Designing an antibody against a PadR domain protein

The target is a Cyclobacteriaceae protein containing the N-terminal domain of a PadR transcription regulator, and the binder is an antibody Fv. All structures and binding effects described here are computed, not measured.

Target: MKINLQHIEAGIRYFLTEGNEELTPGEKFVLILTSRLLEQQQVISKQEVCDNNQAREATTYGFLKSLENKGFISSNRSNQYYSKSFVSLTEKGLLFKSRLSKYISDTGRNTI

Starting design: VH: EVQLVQSGPELKKPGASVKVSCKASGYIFTLYNINWVRQAPGQGLEWMGWINTYTGKPTYADDFKGRFVFSLDTSVSTAYLQISSLKAEDTAVYYCERVHLTSNWGQGTLVTVSS VL: DIQVTQSPSSLSASVGDRVTITCITSTDKPQLINWYQQKPGKVPKLLISGTTKLQPGVPSRFSGSGSGTDFTLTISSLQPEDVATYYCLQIRRALSTFGQGTKVEIK

Folding the sequences together gives this model.
């Protein structure tokens, strides 16, 4: 797909203003990041999300907790000893990703 | 509710090809991945791999890289498993599974490969 | 590839017995275990996801635990309808591996 500056602007507008207003920009970014990591992986840990985010770990964990409270992700706490918490998208989280991707794809077709 | 309905049994000769279908209903197909699992007669379960129904990208376990191809037709909410150059040891029941937070299984498709 | 070994291969127990099935993996890297039940002639059924999460409709006598390389499925009080083969599925990153299965029978 050929992407021009109009595609980039539309994606940024969607990220900042359109789409789901329930989420802050930081929450949206972490949700998108988590979604992208899960495209190639069946499971990922919260630490893996933190390792792939350039923000402070405490901030990233805060966004993951908020996303869970808002119903976009689900945590798996297998136990408290030697395991790390894992994260999965809920249907609500998956729908957010799908809507964003459709929005970007539709904008690209319309401008070309 | 959520259903995965697979195509019927296949009887094939060595060297032929087969394409098993797995039609999903009761949910948005592209939101949930599809796993493929094999079970030879009298044997245990064998994980073959999965396909991301959103991206269309398959991932295969090492033993299933080559003759096994996962594909999709999202317009009819269907996943496919194609096996080429069939061998006798490919005789098995092949399952599709939707797994995420919960799990749903197709009924299985028996593929029999014999001379 | 990851090796996953279930123990025991088969067992026979009385109704009401506590049954423990173990799943040992060849890696201690972050991973999750699913547990499946397969009754003769039936499709597999997910009992436990993500090592510990009981699936809807699964009796509370089933539980999962473990970490590192050692994972267990426990049936606190074996019932006649629990006669089945049980499989663990190791899940790490892009790949998964089934254990060889544990056949559970009633004495």
């Amino acid at each position: 797909m050929k992407i021009n500056l109009q595609h980039i602007e539309a994606g940024i507008r969607y990220f900042l203003t359109e789409g789901n207003e329930e989420l802050t920009p930081g929450e949206k970014f972490v949700l998108i990041l988590t979604s992208r990591l899960l495209e190639q992986q069946q499971v990922i840990s919260k630490q893996e999300v933190c390792d792939n985010n350039q923000a402070r770990e405490a901030t990233t964990y805060g966004f993951l907790k908020s996303l869970e409270n808002k119903g976009f992700i689900s945590s798996n706490r297998s136990n408290q000893y030697y395991s790390k918490s894992f994260v999965s998208l809920t249907e609500k989280g998956l729908l957010f990703k799908s809507r964003l991707s459709k929005y970007i794809s539709d904008t690209g077709r319309n401008t070309i | 509710e959520v259903q995965l309905v697979q195509s019927g049994p296949e009887l094939k000769k060595p060297g032929a090809s087969v394409k098993v279908s797995c039609k999903a209903s009761g949910y948005i197909f592209t939101l949930y991945n599809i796993n493929w699992v094999r079970q030879a007669p009298g044997q245990g379960l064998e994980w073959m791999g999965w396909i991301n129904t959103y991206t269309g990208k398959p991932t295969y376990a090492d033993d299933f890289k080559g003759r096994f191809v996962f594909s999709l037709d999202t317009s009819v909410s269907t996943a496919y498993l194609q096996i080429s150059s069939l061998k006798a040891e490919d005789t098995a029941v092949y399952y599709c599974e939707r797994v995420h937070l919960t799990s749903n299984w197709g009924q299985g498709t028996l593929v029999t490969v014999s001379s | 590839d990851i090796q996953v070994t279930q123990s025991p291969s088969s067992l026979s127990a009385s109704v009401g017995d506590r049954v423990t099935i173990t799943c040992i993996t060849s890696t201690d890297k972050p991973q999750l275990i699913n547990w499946y039940q397969q009754k003769p002639g039936k499709v597999p059924k997910l009992l436990i996801s993500g090592t510990t999460k009981l699936q809807p409709g699964v009796p509370s006598r089933f539980s999962g635990s473990g970490s590192g390389t050692d994972f267990t499925l426990t049936i606190s009080s074996l019932q006649p309808e629990d006669v089945a083969t049980y499989y663990c599925l190791q899940i790490r990153r892009a790949l998964s591996t089934f254990g060889q299965g544990t056949k559970v029978e009633i004495k």

Numbering runs sequentially along each chain. Binder residues are labelled VH or VL, and unlabelled ones belong to the target.

In the starting design, our first lead, VH Leu31, VH Tyr32 and VH Tyr54 lie along the helix bearing Leu94, Lys97 and Ser101. VL CDR3 hydrogen-bonds to the loop around Gln42, while VL CDR1 rests on Phe86 and VL CDR2 reaches Asn76 and Ser78.

1. We begin with VL Thr52 to Glu and VL Leu95 to Arg. The threonine touches Ser78, and the leucine's backbone hydrogen-bonds to Gln42. Predicted binding remains comparable, so the lead is unchanged. The glutamate finds no lasting partner, while the arginine keeps the backbone bond, which probably depends little on the side chain.

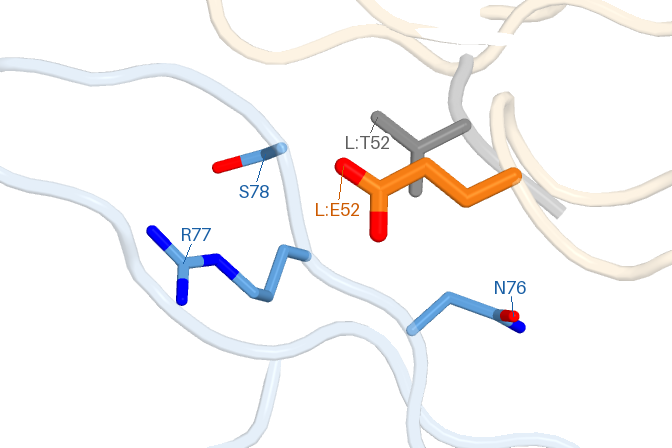
VL Thr52 to Glu near Asn76, Arg77 and Ser78, with the old side chain gray, the new one orange and target residues blue. Each close-up shows one of several predicted models, with close polar atoms joined by dashes; the discussion ignores those that don't recur across predictions.

2. This variant combines VL Gln31 to Phe, VL Leu32 to Gln, VL Ile91 to Leu and VL Ala94 to Met. The glutamine grazes Phe86, the leucine contacts Val43 and Phe86, the isoleucine meets Gln42 and Val43, and the alanine's backbone bonds to Gln41 and Gln42. If we introduce all four, we see tighter predicted binding, and this becomes the current lead. VL Phe31 packs against Asn79 and pairs with its backbone, VL Gln32 contacts Asn76 and Phe86, VL Met94 meets Gln40 and Gln41, and VL Leu91 makes little contact. The Asn79 pairing may help, though no mutation is tested alone.

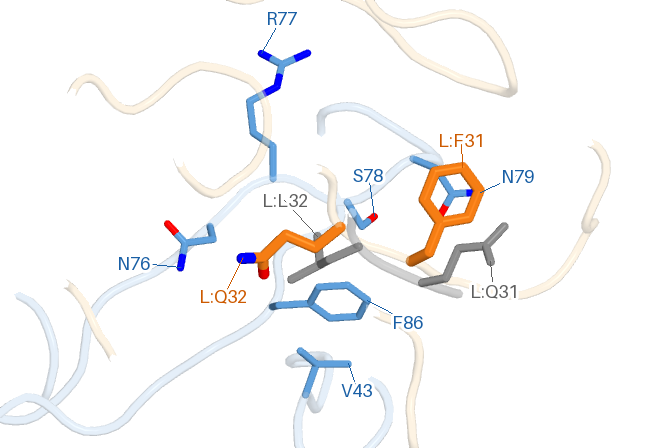
VL Leu32 to Gln and VL Gln31 to Phe near Asn76, Asn79 and Phe86.

3. Next come VH Leu31 to Lys, VL Lys29 to Asn, VL Pro30 to Ser and VL Lys53 to His. The old residues contact, respectively, Leu94, Asn79, Gln80 with Phe86, and Ser74 through Asn76. These mutations greatly weaken predicted binding. No reliable bound arrangement emerges, so contacts cannot explain the loss.

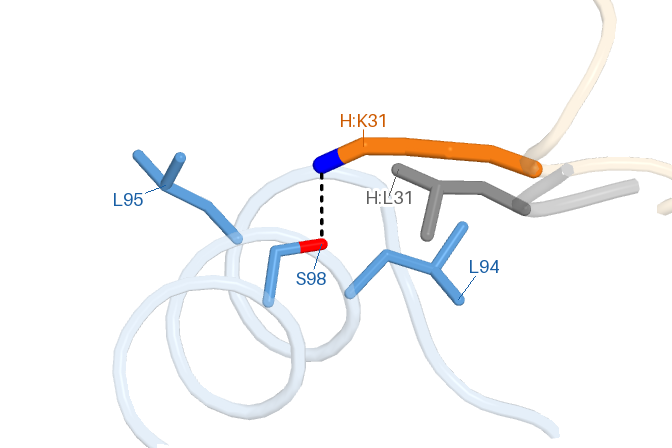
VH Leu31 to Lys near Leu94, Leu95 and Ser98.

4. Here we try VL Pro30 to Glu, VL Lys53 to Arg, VL Leu91 to Trp and VL Leu95 to Thr. The proline rests on Gln80 and Phe86, the lysine bonds to Ser74 through Asn76, and both leucines sit by Gln42. With these mutations, the binder is expected to bind less tightly. The glutamate gains a salt bridge to Lys84 and the tryptophan covers Gln42 and Val43, but VL Phe31 loses its backbone pairing with Asn79, which may matter more.

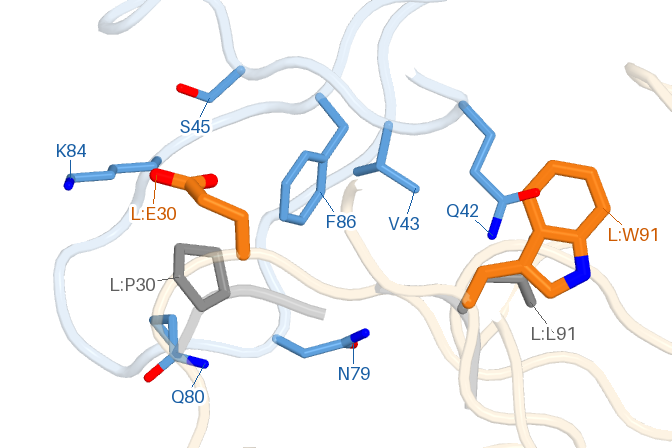
VL Pro30 to Glu and VL Leu91 to Trp near Gln42, Lys84 and Phe86.

5. VH His100 to Asn and VH Leu101 to Gln replace residues touching Ser74, Leu89, Thr90 and Leu94. VL Arg93 to Gly and VL Met94 to Gly join them, at positions contacting Gln40 through Gln42 and Glu48. Predicted binding deteriorates sharply. The asparagine keeps the Leu89 bond and the glutamine bonds to Ser74 and Ser88, but the Glu48 salt bridge and two neighbouring backbone bonds to Gln42 disappear. Adjacent glycines may leave VL CDR3 too flexible.

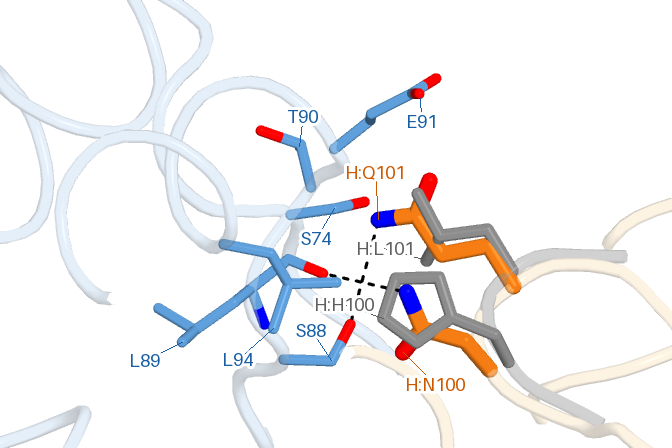
VH Leu101 to Gln and VH His100 to Asn near Ser74, Ser88 and Leu89.

6. VL Pro30 to His and VL Phe31 to Ala change residues lying against Asn79, Gln80 and Phe86. If we introduce both, we see looser predicted binding. The histidine bonds to Glu48, but Asn79 loses its contacts with VL position 31 and with framework residues VL Gly68 and VL Phe71. Releasing that target loop is a plausible cause.

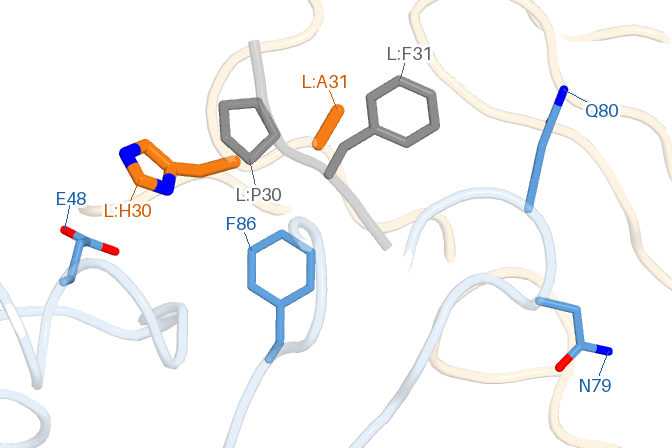
VL Pro30 to His and VL Phe31 to Ala near Glu48, Asn79 and Phe86.

7. VH Tyr54 to Trp comes with VL Leu91 to Ile, a return to the starting residue. The tyrosine touches Glu39 and Lys97 and bonds to Ser101, while the leucine skims Gln42 and Val43. The pair strengthens predicted binding and gives us a new lead. The tryptophan spans all three of the tyrosine's partners and hydrogen-bonds to Glu39, and the isoleucine settles against Gln42. The broader ring probably suits this patch, though either mutation could contribute.

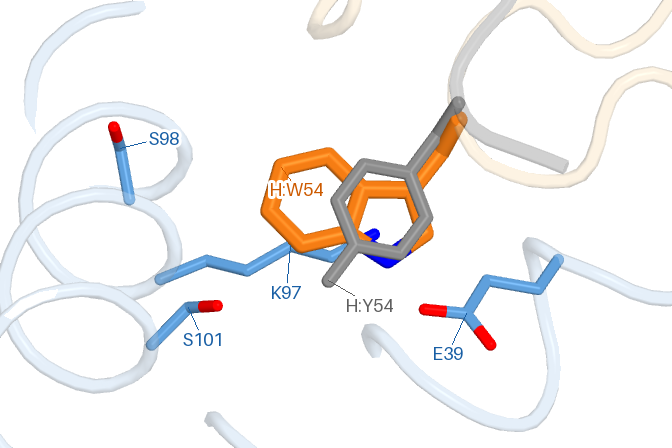
VH Tyr54 to Trp near Glu39, Lys97 and Ser101.

8. Now we make VH Trp54 to Glu, VL Phe31 to Gly, VL Gly50 to Leu and VL Ile91 to His. The two rings cover the Glu39 patch and Asn79, the glycine brushes Asn76 and Arg77, and the isoleucine meets Gln42. This variant is expected to bind far less tightly. It cannot be placed reliably on the target, so blaming the lost rings is only a guess.

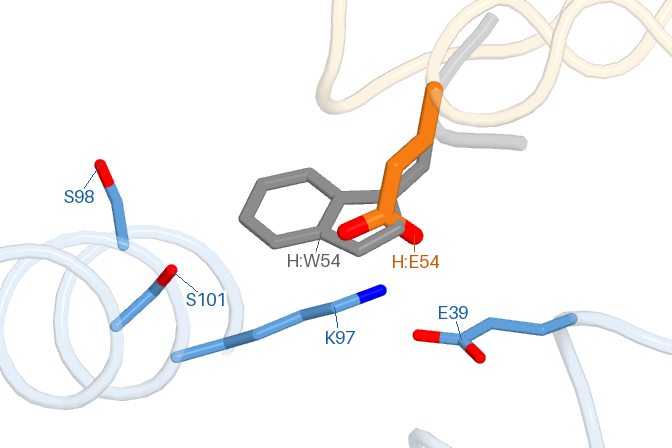
VH Trp54 to Glu, laid onto the earlier design's pose, near Glu39, Lys97 and Ser101.

9. VH Leu101 to Ile changes a contact with Ser74 and Thr90, and VL Ser96 to Asn changes a hydrogen-bond partner of Gln42. Predicted binding deteriorates. The asparagine keeps its bond, but the isoleucine reaches only Thr90, and other contacts with Ser74 and Gln42 fall away. Shape seems to matter even when the chemistry is similar.

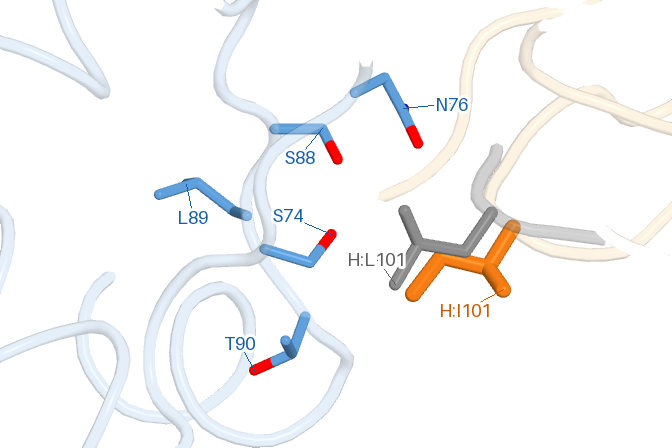
VH Leu101 to Ile near Ser74 and Thr90.

10. VH Asn52 to Asp and VH Trp54 to Asp replace two residues that hydrogen-bond to Glu39. If we introduce both, we see much looser predicted binding. VH Asp54 forms a salt bridge with Lys97, but VH Asp52 has no stable partner. The likely problem is that two donors and a large ring give way to negative charges beside an acidic residue.

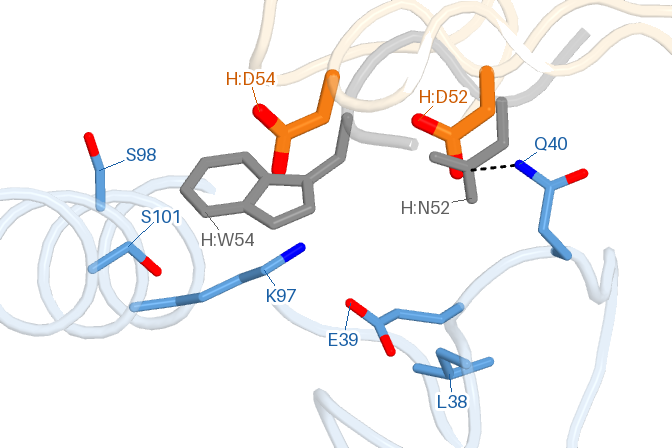
VH Trp54 to Asp and VH Asn52 to Asp near Glu39 and Lys97.

11. VL Lys29 to Tyr and VL Gln32 to Ser alter a faint contact with Asn79 and Gln80 and a firmer one with Phe86. Together they weaken predicted binding. The tyrosine reaches Lys84, but the serine hardly meets Phe86, and VL Phe71 leaves Asn79. Serine may be too short for this spot.

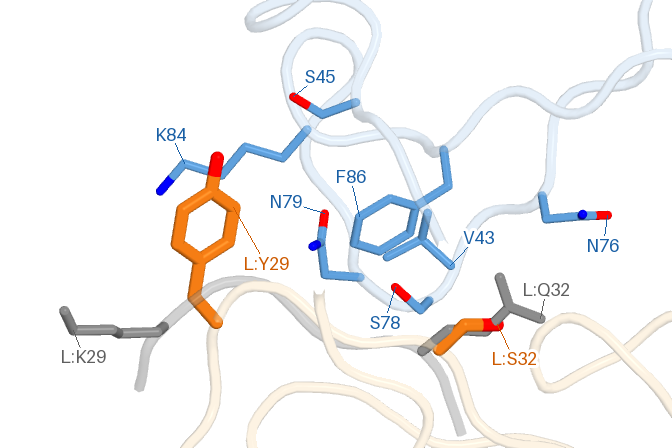
VL Lys29 to Tyr and VL Gln32 to Ser near Asn79, Lys84 and Phe86.

12. This variant carries VH Leu31 to Asn, VL Ser49 to His, VL Lys53 to Tyr and VL Arg93 to Lys. The leucine touches Leu94 and Ser98, the serine grazes Asn76, the lysine bonds to Ser74 through Asn76, and the arginine bonds to Gln41 and Gln42. The binder is now expected to bind far less tightly. VH Asn31 adds bonds to Leu94 and Ser98, VL Lys93 trades the Gln41 bond for a Glu48 salt bridge, and VL His49 stays peripheral. VL Tyr53 merely leans on Asn76, so the hydrogen bonds lost there may be costly.

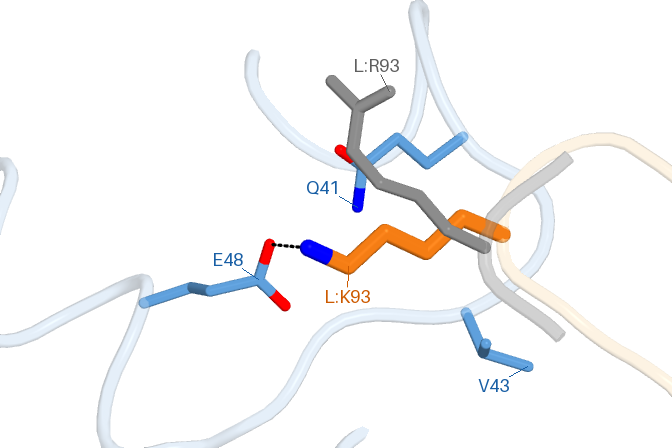
VL Arg93 to Lys near Gln41, Val43 and Glu48.

13. VH Leu101 to Ile returns, this time with VL Gly50 to Ile. The leucine sits on Ser74 and Thr90, and the glycine lies near Asn76 and Arg77. Predicted binding deteriorates. VH Ile101 only brushes Leu89, and although VL Ile50 contacts Asn76, VL Lys53 loses its bonds to Ser74 and Ser75. As in variant 9, a poorer fit around Ser74 may be responsible.

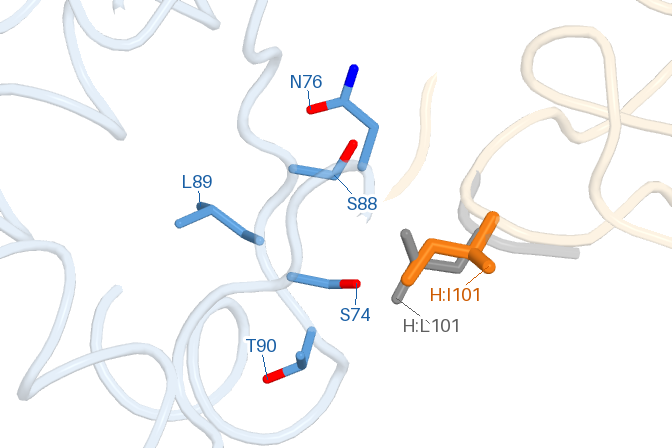
VH Leu101 to Ile near Ser74, Leu89 and Thr90.

14. VH Leu31 to Ile changes a contact with Leu94 and Ser98, and VL Met94 to Thr changes one with Gln41. If we introduce both, predicted binding holds steady, and we keep the current lead. The isoleucine meets Leu94 and Leu95, while the threonine makes little contact. New helix contacts from VH Ile28 and VH Tyr32 may offset VH Trp54 letting go of Glu39.

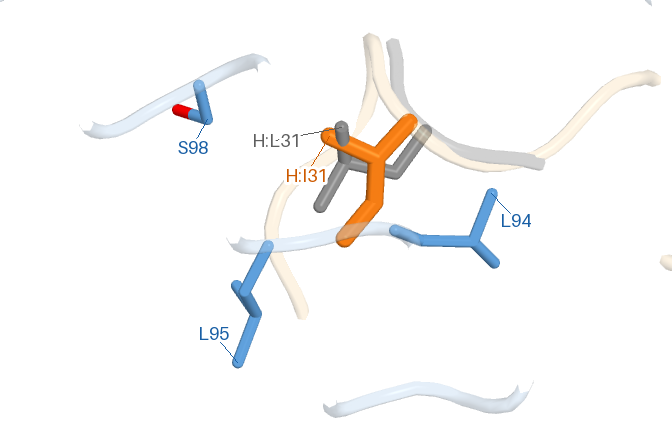
VH Leu31 to Ile near Leu94, Leu95 and Ser98.

15. VH Leu101 to Arg and VL Arg93 to Asn replace the leucine on Ser74 and Thr90 and the arginine bonded to Gln41 and Gln42. The pair greatly weakens predicted binding. The modelled complex is too uncertain to show why.

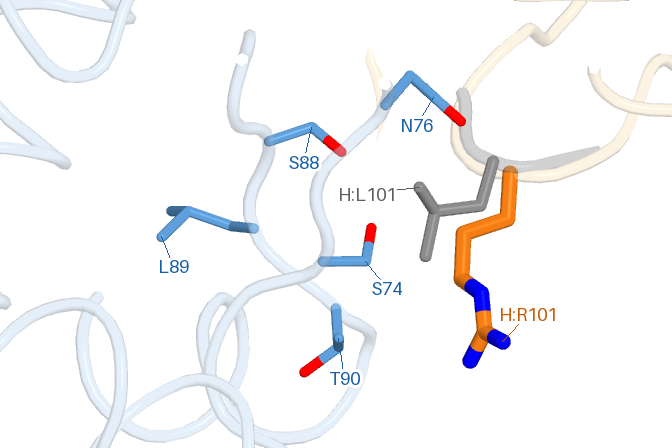
VH Leu101 to Arg near Ser74, Ser88 and Thr90.

16. VH Asn52 to Leu and VH Leu101 to Met change the partner of Glu39's backbone and the contact with Ser74 and Thr90. With these, the binder is expected to bind less tightly. The new leucine touches Glu39, but its side chain cannot hydrogen-bond, and the methionine keeps only Thr90. Either loss could explain the result.

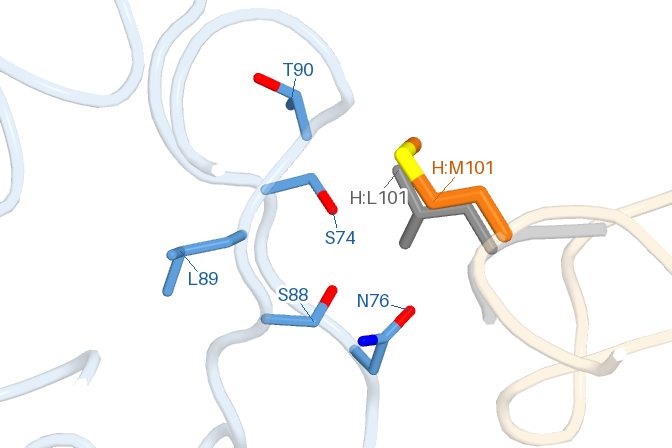
VH Leu101 to Met near Ser74 and Thr90.

17. Here we combine VH Asn52 to Asp, VH His100 to Phe, VH Leu101 to Gln and VL Gly50 to Tyr. The asparagine and histidine bond to the backbones of Glu39 and Leu89, the leucine contacts Ser74 and Thr90, and the glycine skims Asn76 and Arg77. Predicted binding deteriorates sharply, with no dependable structure to reveal the cause.

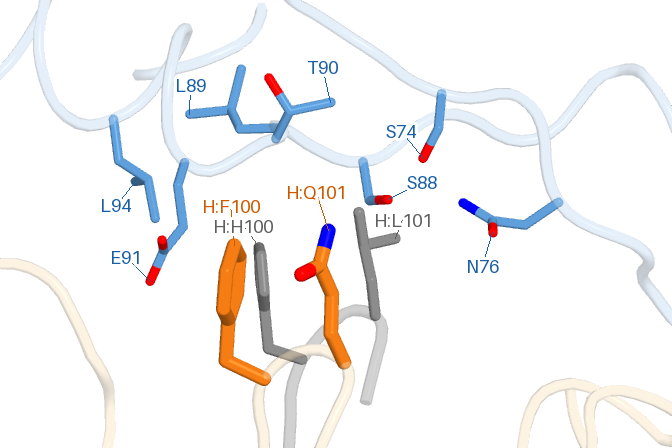
VH His100 to Phe and VH Leu101 to Gln near Ser74, Leu89, Thr90 and Leu94.

The best design is variant 7, which differs from the start by VH Tyr54 to Trp, VL Gln31 to Phe, VL Leu32 to Gln and VL Ala94 to Met. Its predicted binding is far better than the starting design's, and its interface is modelled with moderate confidence.

Final design: VH: EVQLVQSGPELKKPGASVKVSCKASGYIFTLYNINWVRQAPGQGLEWMGWINTWTGKPTYADDFKGRFVFSLDTSVSTAYLQISSLKAEDTAVYYCERVHLTSNWGQGTLVTVSS VL: DIQVTQSPSSLSASVGDRVTITCITSTDKPFQINWYQQKPGKVPKLLISGTTKLQPGVPSRFSGSGSGTDFTLTISSLQPEDVATYYCLQIRRMLSTFGQGTKVEIK

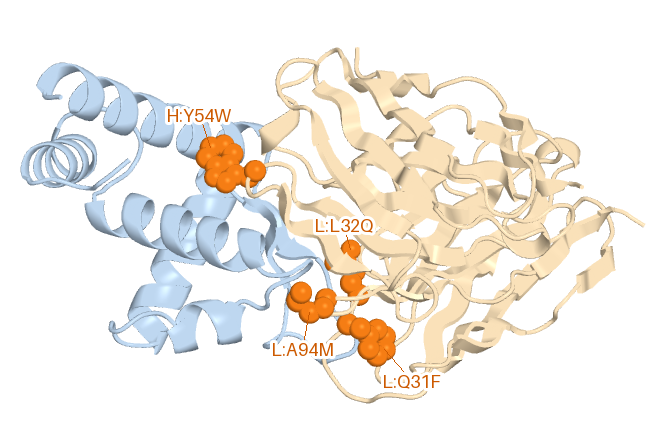
The final complex, with the target pale blue, the binder pale orange and side chains that differ from the start as orange spheres.

What does this target want? Because mutations came in groups, preferences at single positions are inferences. On VH, the predictions favor a broad aromatic at 54 spanning Glu39, Lys97 and Ser101, with VH Asn52 and VH His100 bonding to the target backbone. They also favor leucine or isoleucine at VH 31 against Leu94, and leucine at VH 101, where every variant with a replacement fares worse.

On VL, they favor phenylalanine at 31 against Asn79, VL Pro30 and VL Gln32 over Phe86, and VL Lys53 bonding along Ser74 through Asn76. VL CDR3 does best with VL Arg93 and its backbone bonds to Gln42 intact, while the side chains at VL 94 and 95 look more forgiving. The predictions argue against acidic residues facing Glu39, paired glycines in VL CDR3, bulk at VL 50 and small side chains at VL 31 or 32, even when the same variant gains a salt bridge or hydrogen bond.